The target is a DUF1636 domain-containing protein from Alphaproteobacteria, possibly just one domain of it.

Target sequence: MTAACMQGCTRSVALSVRAPGKMAYLFGETGIADVVDIVTFIEMYSASPDGDLADARPLGQLRFKAIARIPA

Starting antibody Fv, with each chain numbered sequentially: VH: QVQLVQSGAEVKKPGASVKVSCKASGYTFTDQTITWVRQAPGQGLEWMGWIIIKERLTNYAQRLQGRVTMTTDTSTSTAYMELRSLRSDDTAVYYCARYNPDSLFAPDEYGDPWGQGTLVTVSS VL: DIQMTQSPSSLSASVGDRVTITCRASQSINLYLNWYQQKPGKAPKLLISAASSLQSGVPSRFSGSGSGTDFTLTISSLQPDDFATYYCQQTFSTSETFGQGTKLEIK

Computed backbone of the complex, before any changes:
Amino acid sequence: MTAACMQGCTRSVALSVRAPGKMAYLFGETGIADVVDIVTFIEMYSASPDGDLADARPLGQLRFKAIARIPA
Amino acid sequence: QVQLVQSGAEVKKPGASVKVSCKASGYTFTDQTITWVRQAPGQGLEWMGWIIIKERLTNYAQRLQGRVTMTTDTSTSTAYMELRSLRSDDTAVYYCARYNPDSLFAPDEYGDPWGQGTLVTVSS
Amino acid sequence: DIQMTQSPSSLSASVGDRVTITCRASQSINLYLNWYQQKPGKAPKLLISAASSLQSGVPSRFSGSGSGTDFTLTISSLQPDDFATYYCQQTFSTSETFGQGTKLEIK
């Protein structure tokens, strides 16, 4: 699983998350305020065999920052 | 079309437990979130919690933490809500509702359909 | 928890009246507000999602508006079938909450 912070996690940046055989995700305008929700996302994503999260409500505000979802 | 059929009414004594079932008919049970809501006689709706079936995640109302457990059995497409250490103020109609799962990009988080309700009466 | 306060708690109205029910959130919930109708002995019925999206099969006399903290459900010309209790619900937080309800009675 790969998660990339493109400009340092203390700034408003794009975040991409992917793993072999799993749905890839892109989030925009993420920053330090999103760190807790990003951790929650990584935990859910790691536990998900296909990476396709059925319900994003545990992600709090991060769910409103999703830009793209790219099938494996 | 998803339908939710709940177990029948129950009468319990204080201190006992109750487990209400909610059977879904439909092809995508594991993609759903089941929400439980109760309503005391003459009162409003009280959110109890939800279970996200695919991710096996639950979230419970703070005032019910430690007394409530929500589970599922995917082989029978059935959700369960167990409330322990019952008190007289737990007398209510208990509803399950399916939340239509939102794609990550659209906020379609609402209860539809609802089960028919299960009356639980707690009296000594 | 995000507190949802409905106003009024009850009201009486006549067939043909325009009725307005409000719901106020203790913090911004963006557009994540639903309206339900409930009749005695029945499960709640979803009328409006996302503050203003009318559900299939719901009469066009129902409308919703608002964003942030202040939301309104409007029935443009009240019909006999509309006498019920109405609830708002926020789903912005993972800990959801309902308003206390507004009972709409025949005058």
């Amino acid at each position: 699983m790969t998660a990339a912070c493109m400009q340092g996690c203390t700034r408003s940046v794009a975040l991409s998350v992917r793993a072999p055989g799993k749905m890839a995700y892109l989030f925009g305008e993420t920053g330090i305020a999103d760190v807790v929700d990003i951790v929650t996302f990584i935990e859910m994503y790691s536990a998900s065999p296909d990476g396709d999260l059925a319900d994003a409500r545990p992600l709090g505000q991060l769910r409103f920052k999703a830009i793209a979802r790219i099938p494996a | 079309q998803v339908q939710l059929v709940q177990s029948g009414a129950e009468v319990k004594k204080p201190g006992a437990s109750v487990k209400v079932s909610c059977k879904a008919s439909g092809y995508t049970f594991t993609d759903q979130t089941i929400t439980w809501v109760r309503q005391a006689p003459g009162q409003g709706l009280e959110w109890m919690g939800w279970i996200i079936i695919k991710e096996r995640l639950t979230n419970y109302a703070q005032r019910l933490q430690g007394r409530v457990t929500m589970t599922t059995d995917t082989s029978t497409s059935t959700a369960y809500m167990e409330l322990r250490s019952l008190r007289s103020d737990d007398t209510a109609v208990y509803y399950c509702a399916r939340y239509n799962p939102d794609s990550l990009f659209a906020p379609d988080e609402y209860g539809d359909p609802w089960g028919q309700g299960t009356l639980v009466t707690v009296s000594s | 928890d995000i507190q949802m306060t409905q106003s009024p708690s009850s009201l009486s109205a006549s067939v043909g009246d325009r009725v307005t029910i409000t719901c106020r959130a203790s913090q911004s919930i963006n557009l994540y507000l639903n309206w339900y109708q409930q009749k005695p002995g029945k499960a709640p019925k979803l009328l409006i999602s996302a503050a203003s999206s009318l559900q299939s099969g719901v009469p066009s006399r129902f409308s919703g508006s608002g964003s942030g903290t202040d939301f309104t459900l409007t029935i443009s010309s009240l019909q006999p079938d509309d006498f019920a209790t109405y609830y708002c619900q926020q789903t912005f937080s993972t800990s959801e909450t309902f308003g206390q309800g507004t009972k709409l009675e025949i005058k």

All structures and changes in binding described here were computed, not measured.

## Heavy Glu109 and Gly111

Introducing leucine in place of both heavy Glu109 and Gly111, in CDR-H3, left predicted affinity about the same, so the starting design remained the baseline. Glu109 had formed a salt bridge with target Arg63 but sat near the like-charged Asp55. Leucine gave up both the attraction and the repulsion, which may have cancelled, and kept the contact with target Arg57. Heavy Tyr99 gained a hydrogen bond to that arginine, while position 111 made no lasting contact in either form.

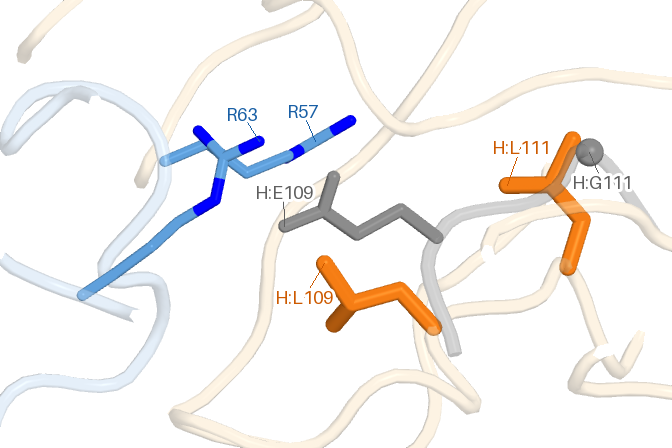
Leucines in place of heavy Glu109 and Gly111 near target Arg57 and Arg63, with old side chains gray, new ones orange and target residues blue. Throughout, dashed lines are the polar contacts of just the one model drawn; the text counts only contacts that most of the models share.

## Heavy Thr33

Where asparagine was put in place of heavy Thr33, in CDR-H1, predicted affinity slipped. Threonine had hydrogen-bonded to target Asp55, and the variant could not be placed reliably on the target. Asparagine can also donate hydrogen bonds, but its longer, flat amide may not have suited the spacing.

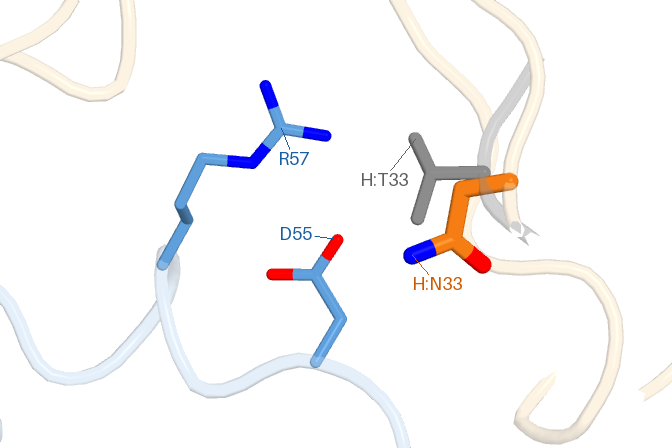
Asparagine in place of heavy Thr33, overlaid on the earlier pose, with target Asp55 and Arg57.

## Heavy Leu57

With isoleucine in place of heavy Leu57, in CDR-H2, the modelled grip on the target neither tightened nor loosened appreciably, and the baseline stood. Leucine had rested against target Met44 and Pro58, whereas isoleucine kept only Met44. The proline contact therefore seemed dispensable at this position.

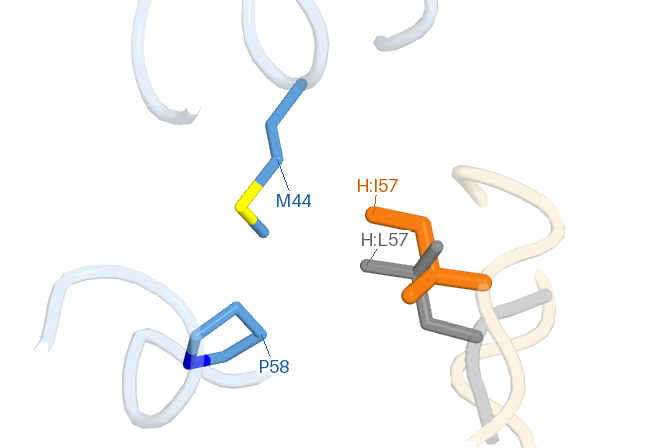
Isoleucine in place of heavy Leu57, with target Met44 and Pro58.

## Heavy Trp50

Binding-wise, the variant with arginine in place of heavy Trp50 was predicted to be impaired. This CDR-H2 tryptophan had only grazed target Arg57 and Pro58, yet its replacement left no dependable model of the complex. A positive charge near target Arg57 could have been repelled, or the large ring may have been supporting the binder's own loops.

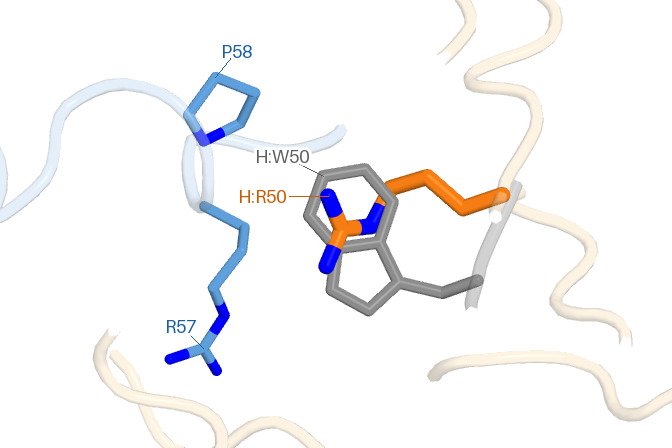
Arginine in place of heavy Trp50, with target Arg57 and Pro58.

## Heavy Lys54

Introducing valine in place of heavy Lys54, in CDR-H2, decreased predicted affinity. Lysine had reached into an acidic target loop, forming a salt bridge with Asp50 and a hydrogen bond to the backbone of Asp52. A short, nonpolar valine can do neither, which probably explained the loss, although its own position was uncertain.

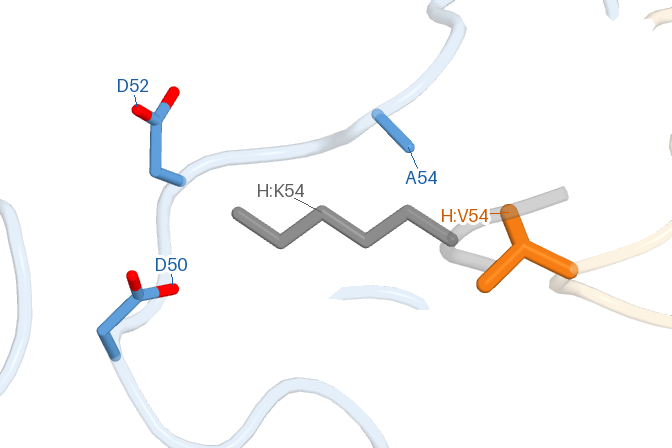
Valine in place of heavy Lys54, with target Asp50, Asp52 and Ala54.

## Heavy Glu109 and light Phe92

Where proline in place of heavy Glu109 was combined with asparagine in place of light Phe92, computed affinity slipped and no clear binding mode emerged. Phe92, in CDR-L3, had lain against target Phe64 and hydrogen-bonded through its backbone to Arg63. Asparagine removed that aromatic surface, while proline removed the salt bridge to target Arg63 and may have constrained CDR-H3. Either could have been responsible.

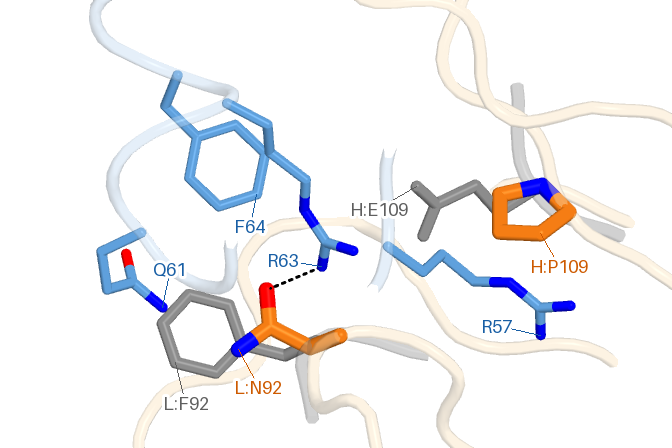
Asparagine in place of light Phe92 and proline in place of heavy Glu109, with target Arg57, Gln61, Arg63 and Phe64.

## Light Tyr32

With asparagine in place of light Tyr32, in CDR-L1, the predicted grip loosened. Tyrosine had joined light Phe92 in contacting target Phe64, a hydrophobic residue in a helix. The variant's placement was unreliable, but a small polar amide was probably a poor partner for that ring.

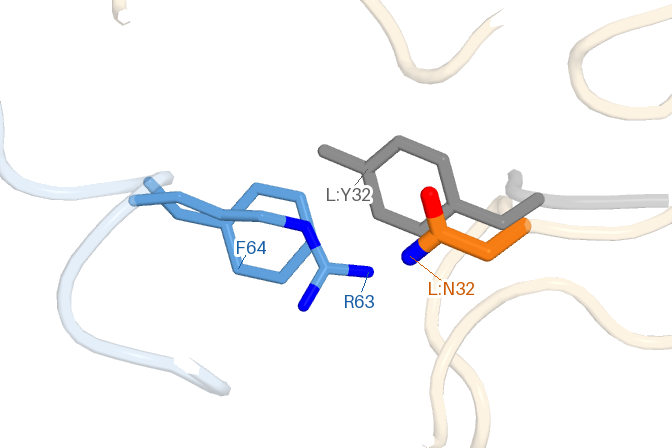
Asparagine in place of light Tyr32, with target Arg63 and Phe64.

## Light Glu96

Binding-wise, the variant with arginine in place of light Glu96, in CDR-L3, was computed to be impaired. Glutamate had formed a salt bridge with target Arg57. Reversing the charge would have turned attraction into repulsion, a likely cause even without a trustworthy structure. The starting design was still the baseline.

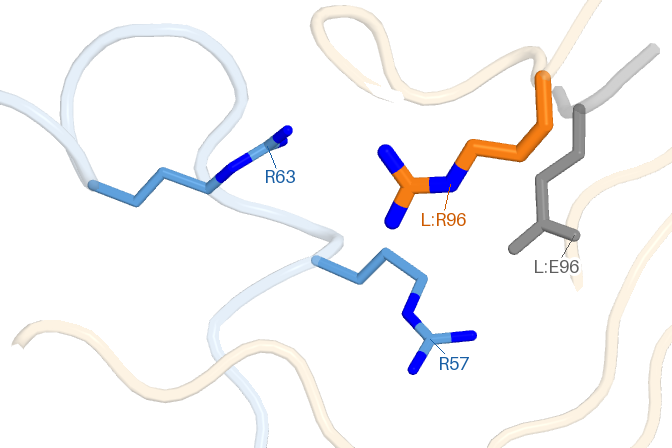
Arginine in place of light Glu96, with target Arg57 and Arg63.

## Light Tyr32 again

Introducing phenylalanine in place of light Tyr32 increased predicted affinity, and this variant became the baseline. The ring still met target Phe64, and elsewhere heavy Leu104 picked up a contact with target Arg69. Taken with the asparagine result, this suggested that the ring was the useful part, and that the hydroxyl may have been costly to keep beside a nonpolar surface.

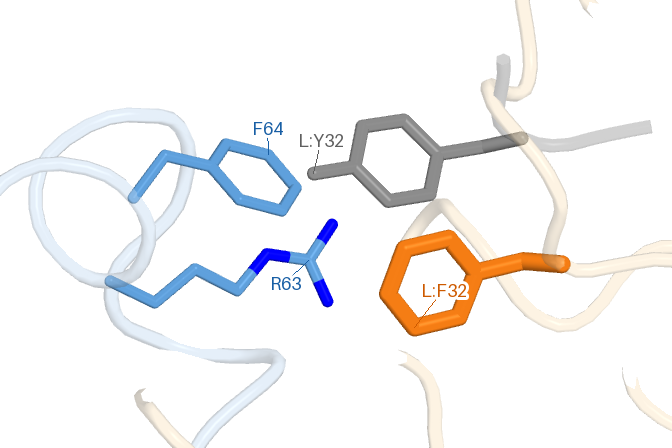
Phenylalanine in place of light Tyr32, with target Arg63 and Phe64.

## Heavy Leu57 again

Where valine was put in place of heavy Leu57, predicted affinity climbed, and the mutation joined light Phe32 in the baseline. Valine kept target Met44 and let go of Pro58. Isoleucine had done the same with no benefit, so the contacts did not explain the gain. The smaller side chain may simply have fitted more easily against the Met44 helix.

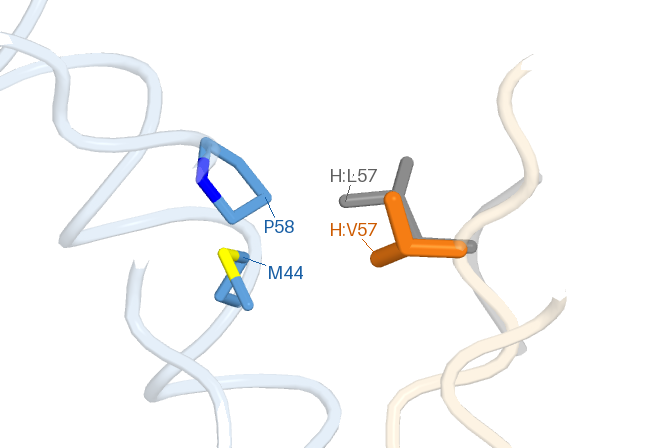
Valine in place of heavy Leu57, with target Met44 and Pro58.

## Heavy Val57

With arginine in place of heavy Val57, the modelled grip loosened sharply, and the binder found no convincing position on the target. Valine, like leucine and isoleucine, had offered target Met44 a compact hydrophobic surface. A long, charged side chain probably suited neither the space nor the chemistry.

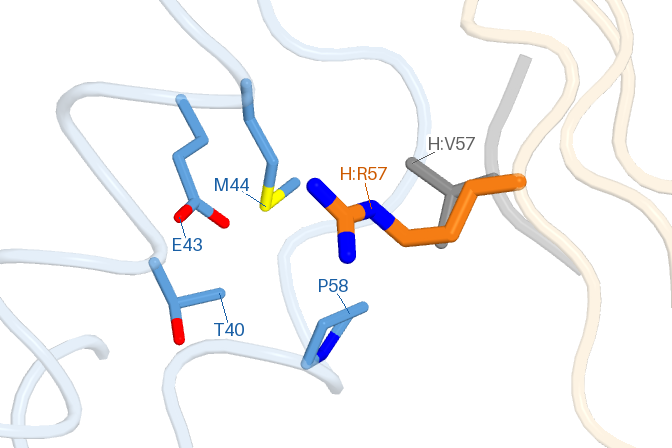
Arginine in place of heavy Val57, with target Thr40, Glu43, Met44 and Pro58.

## Heavy Glu55 and Ser103

Binding-wise, the variant with histidine in place of heavy Glu55 and tyrosine in place of heavy Ser103 was predicted to be severely impaired. Glu55, in CDR-H2, had touched target Met44, Ser48 and Leu53 and hydrogen-bonded to that serine. Ser103, in CDR-H3, had only skimmed target Ala54, Asp55 and Ala56. Histidine may have disrupted the first site or tyrosine crowded the second, but the mutations were not separated and the complex was poorly defined.

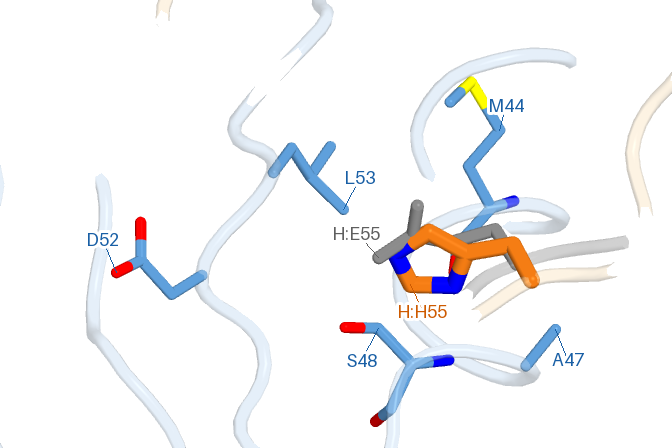
Histidine in place of heavy Glu55, overlaid on the earlier pose, with target Met44, Ala47, Ser48, Asp52 and Leu53.

## Heavy Ile52 and Leu104

Introducing histidine in place of heavy Ile52 and tyrosine in place of heavy Leu104 greatly decreased predicted affinity. Ile52, in CDR-H2, had sat against target Asp55 and Pro58, and Leu104, in CDR-H3, among target Tyr25, Ala56, Arg63 and Ala66. Both mutations put a more polar ring where an aliphatic side chain had fitted. No reliable structure resulted, and the penalty could have come from either.

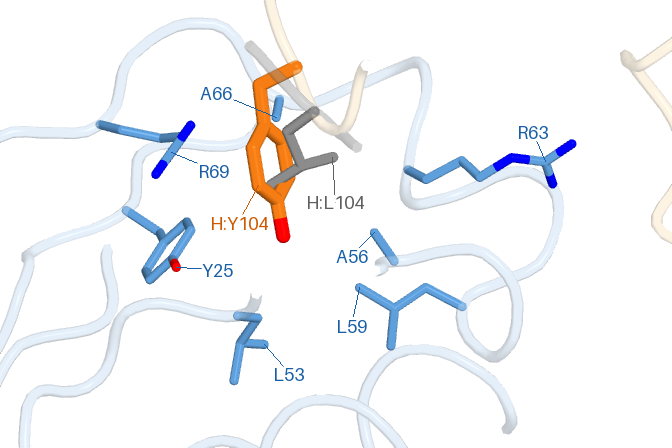
Tyrosine in place of heavy Leu104, with target Tyr25, Leu53, Ala56, Leu59, Arg63, Ala66 and Arg69.

## Heavy Tyr99 and Glu109

Where leucine was put in place of both heavy Tyr99 and Glu109, in CDR-H3, computed affinity climbed, and the pair entered the baseline. By this stage Glu109 had no persistent target contact, whereas Leu109 settled against target Asp55 and Arg57. Tyr99 had leaned on that arginine, while Leu99 only brushed it and Asp55. Light Glu96 also gained packing against target Arg57.

Trading an idle charge near an aspartate for nonpolar contact was a plausible benefit. However, Leu109 had brought no gain alongside Leu111 in the starting design, so the credit belonged to the pair in this background.

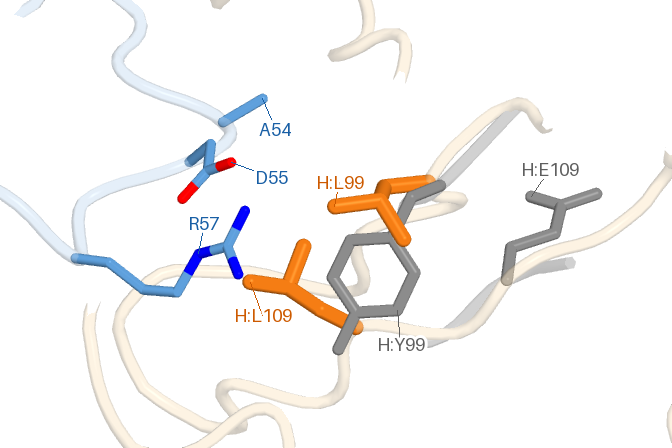
Leucines in place of heavy Tyr99 and Glu109, with the old binder overlaid on the new pose, near target Ala54, Asp55 and Arg57.

## Heavy Ser103 and Leu109

With glycine in place of heavy Ser103 and glutamate in place of heavy Leu109, the predicted grip loosened, and the baseline kept both residues. The restored glutamate held no stable contact, forfeiting leucine's with target Asp55 and Arg57, and light Glu96 lost its packing against that arginine. Position 103 remained marginal, shifting from target Arg69 to Ala54, while heavy Pro101 moved from target Ala54 to Asp55. This was consistent with a useful Leu109, though a more flexible loop from glycine could also have hurt.

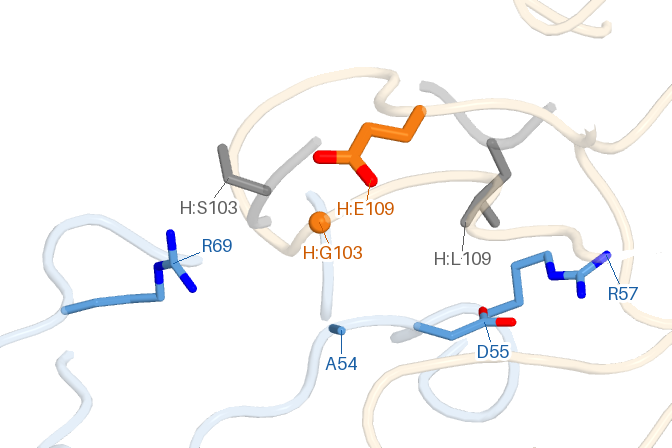
Glycine in place of heavy Ser103 and glutamate in place of heavy Leu109, with target Ala54, Asp55, Arg57 and Arg69.

## Heavy Leu99 and light Thr94

Binding-wise, the variant with methionine in place of heavy Leu99 and arginine in place of light Thr94 was modelled as badly impaired, with no settled orientation. Thr94, in CDR-L3, had rested against target Arg57, while Leu99 made only glancing contact with it and Asp55. Repulsion between the arginines would echo the results at heavy 50 and light 96, but an effect of methionine could not be excluded.

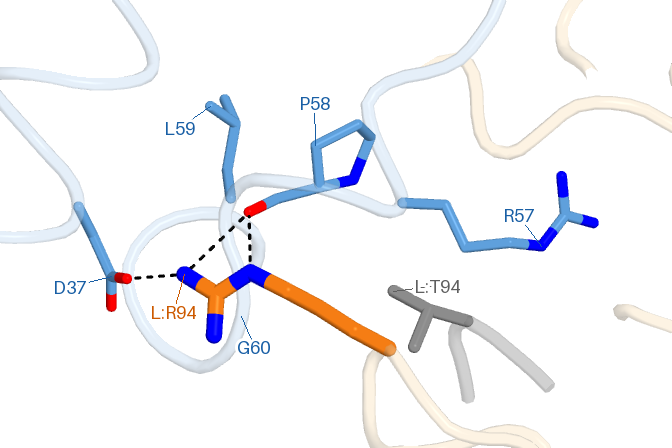
Arginine in place of light Thr94, with target Asp37, Arg57, Pro58, Leu59 and Gly60.

## Heavy Thr33 again

Introducing serine in place of heavy Thr33 steeply decreased predicted affinity. Despite keeping a hydroxyl, serine lost the hydrogen bond to target Asp55 and scarcely reached that residue. Heavy Pro101 also lost contact with target Ala54. Since asparagine had fared poorly too, threonine's branched shape probably mattered, perhaps by holding the hydroxyl in position.

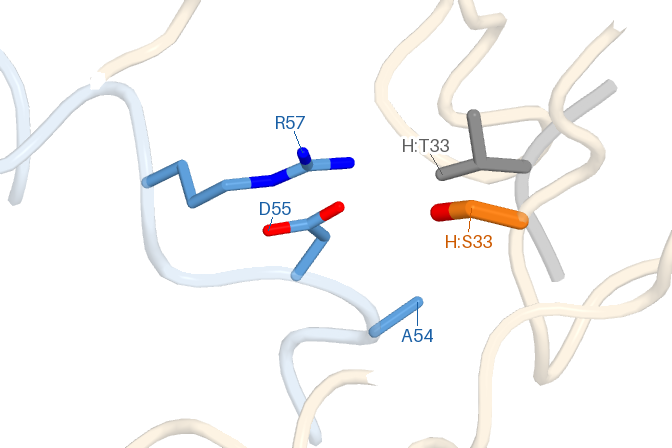
Serine in place of heavy Thr33, with target Ala54, Asp55 and Arg57.

## Heavy Asn100

Where threonine was put in place of heavy Asn100, in CDR-H3, predicted affinity fell a long way. Asparagine had made no consistent target contact, and threonine actually gained a backbone hydrogen bond to target Arg57. However, CDR-H2 changed partners: heavy Lys54 and Glu55 gave up contacts with target Pro49 and Ser48, respectively, and both met Ala54, with Glu55 now hydrogen-bonding to its backbone instead of Ser48. These exchanges did not clearly explain so large a loss. Asn100 may have been shaping the loop from within.

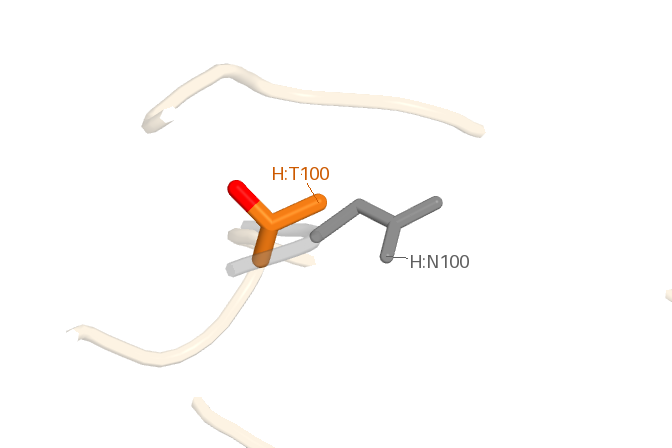
Threonine in place of heavy Asn100, with the old binder overlaid on the new pose and no target residue near enough to be drawn.

## What the predictions favored

The best design carried light Phe32 and heavy Val57, Leu99 and Leu109. It was predicted to bind far better than the start, with moderate confidence in the modelled interface.

Its sequence: VH: QVQLVQSGAEVKKPGASVKVSCKASGYTFTDQTITWVRQAPGQGLEWMGWIIIKERVTNYAQRLQGRVTMTTDTSTSTAYMELRSLRSDDTAVYYCARLNPDSLFAPDLYGDPWGQGTLVTVSS VL: DIQMTQSPSSLSASVGDRVTITCRASQSINLFLNWYQQKPGKAPKLLISAASSLQSGVPSRFSGSGSGTDFTLTISSLQPDDFATYYCQQTFSTSETFGQGTKLEIK

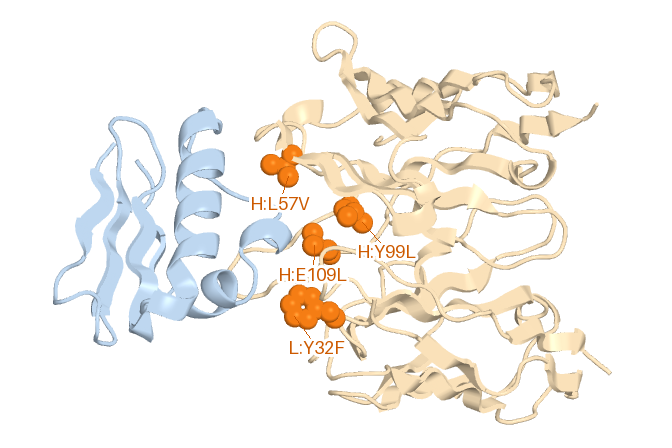
The whole final complex, with the target pale blue, the binder pale orange and the side chains that differ from the start as orange spheres.

At the target's acidic loop, the predictions favored specific polar partners: heavy Thr33 for Asp55, and heavy Lys54 for Asp50 and the Asp52 backbone. Target Arg57 was best served by the negative charge of light Glu96, with uncharged contacts from heavy Trp50 and Leu109 and light Thr94.

The hydrophobic sites favored aromatic rings at light 32 and 92 against target Phe64, with phenylalanine preferred to tyrosine at 32, and a small valine at heavy 57 against target Met44. Heavy Ile52, Glu55 and Leu104 also carried the interface, but like light Phe92 and Thr94 were changed only in pairs. Heavy Phe105 covered the target from Ala66 to Arg69 and was never varied.

The predictions argued against arginine near target Arg57 or at heavy 57, against losing the rings beside target Phe64, and against stripping the charge from heavy Lys54. They also disfavored even mild-looking mutations at heavy Thr33 and Asn100, where shape appeared to count for as much as polarity.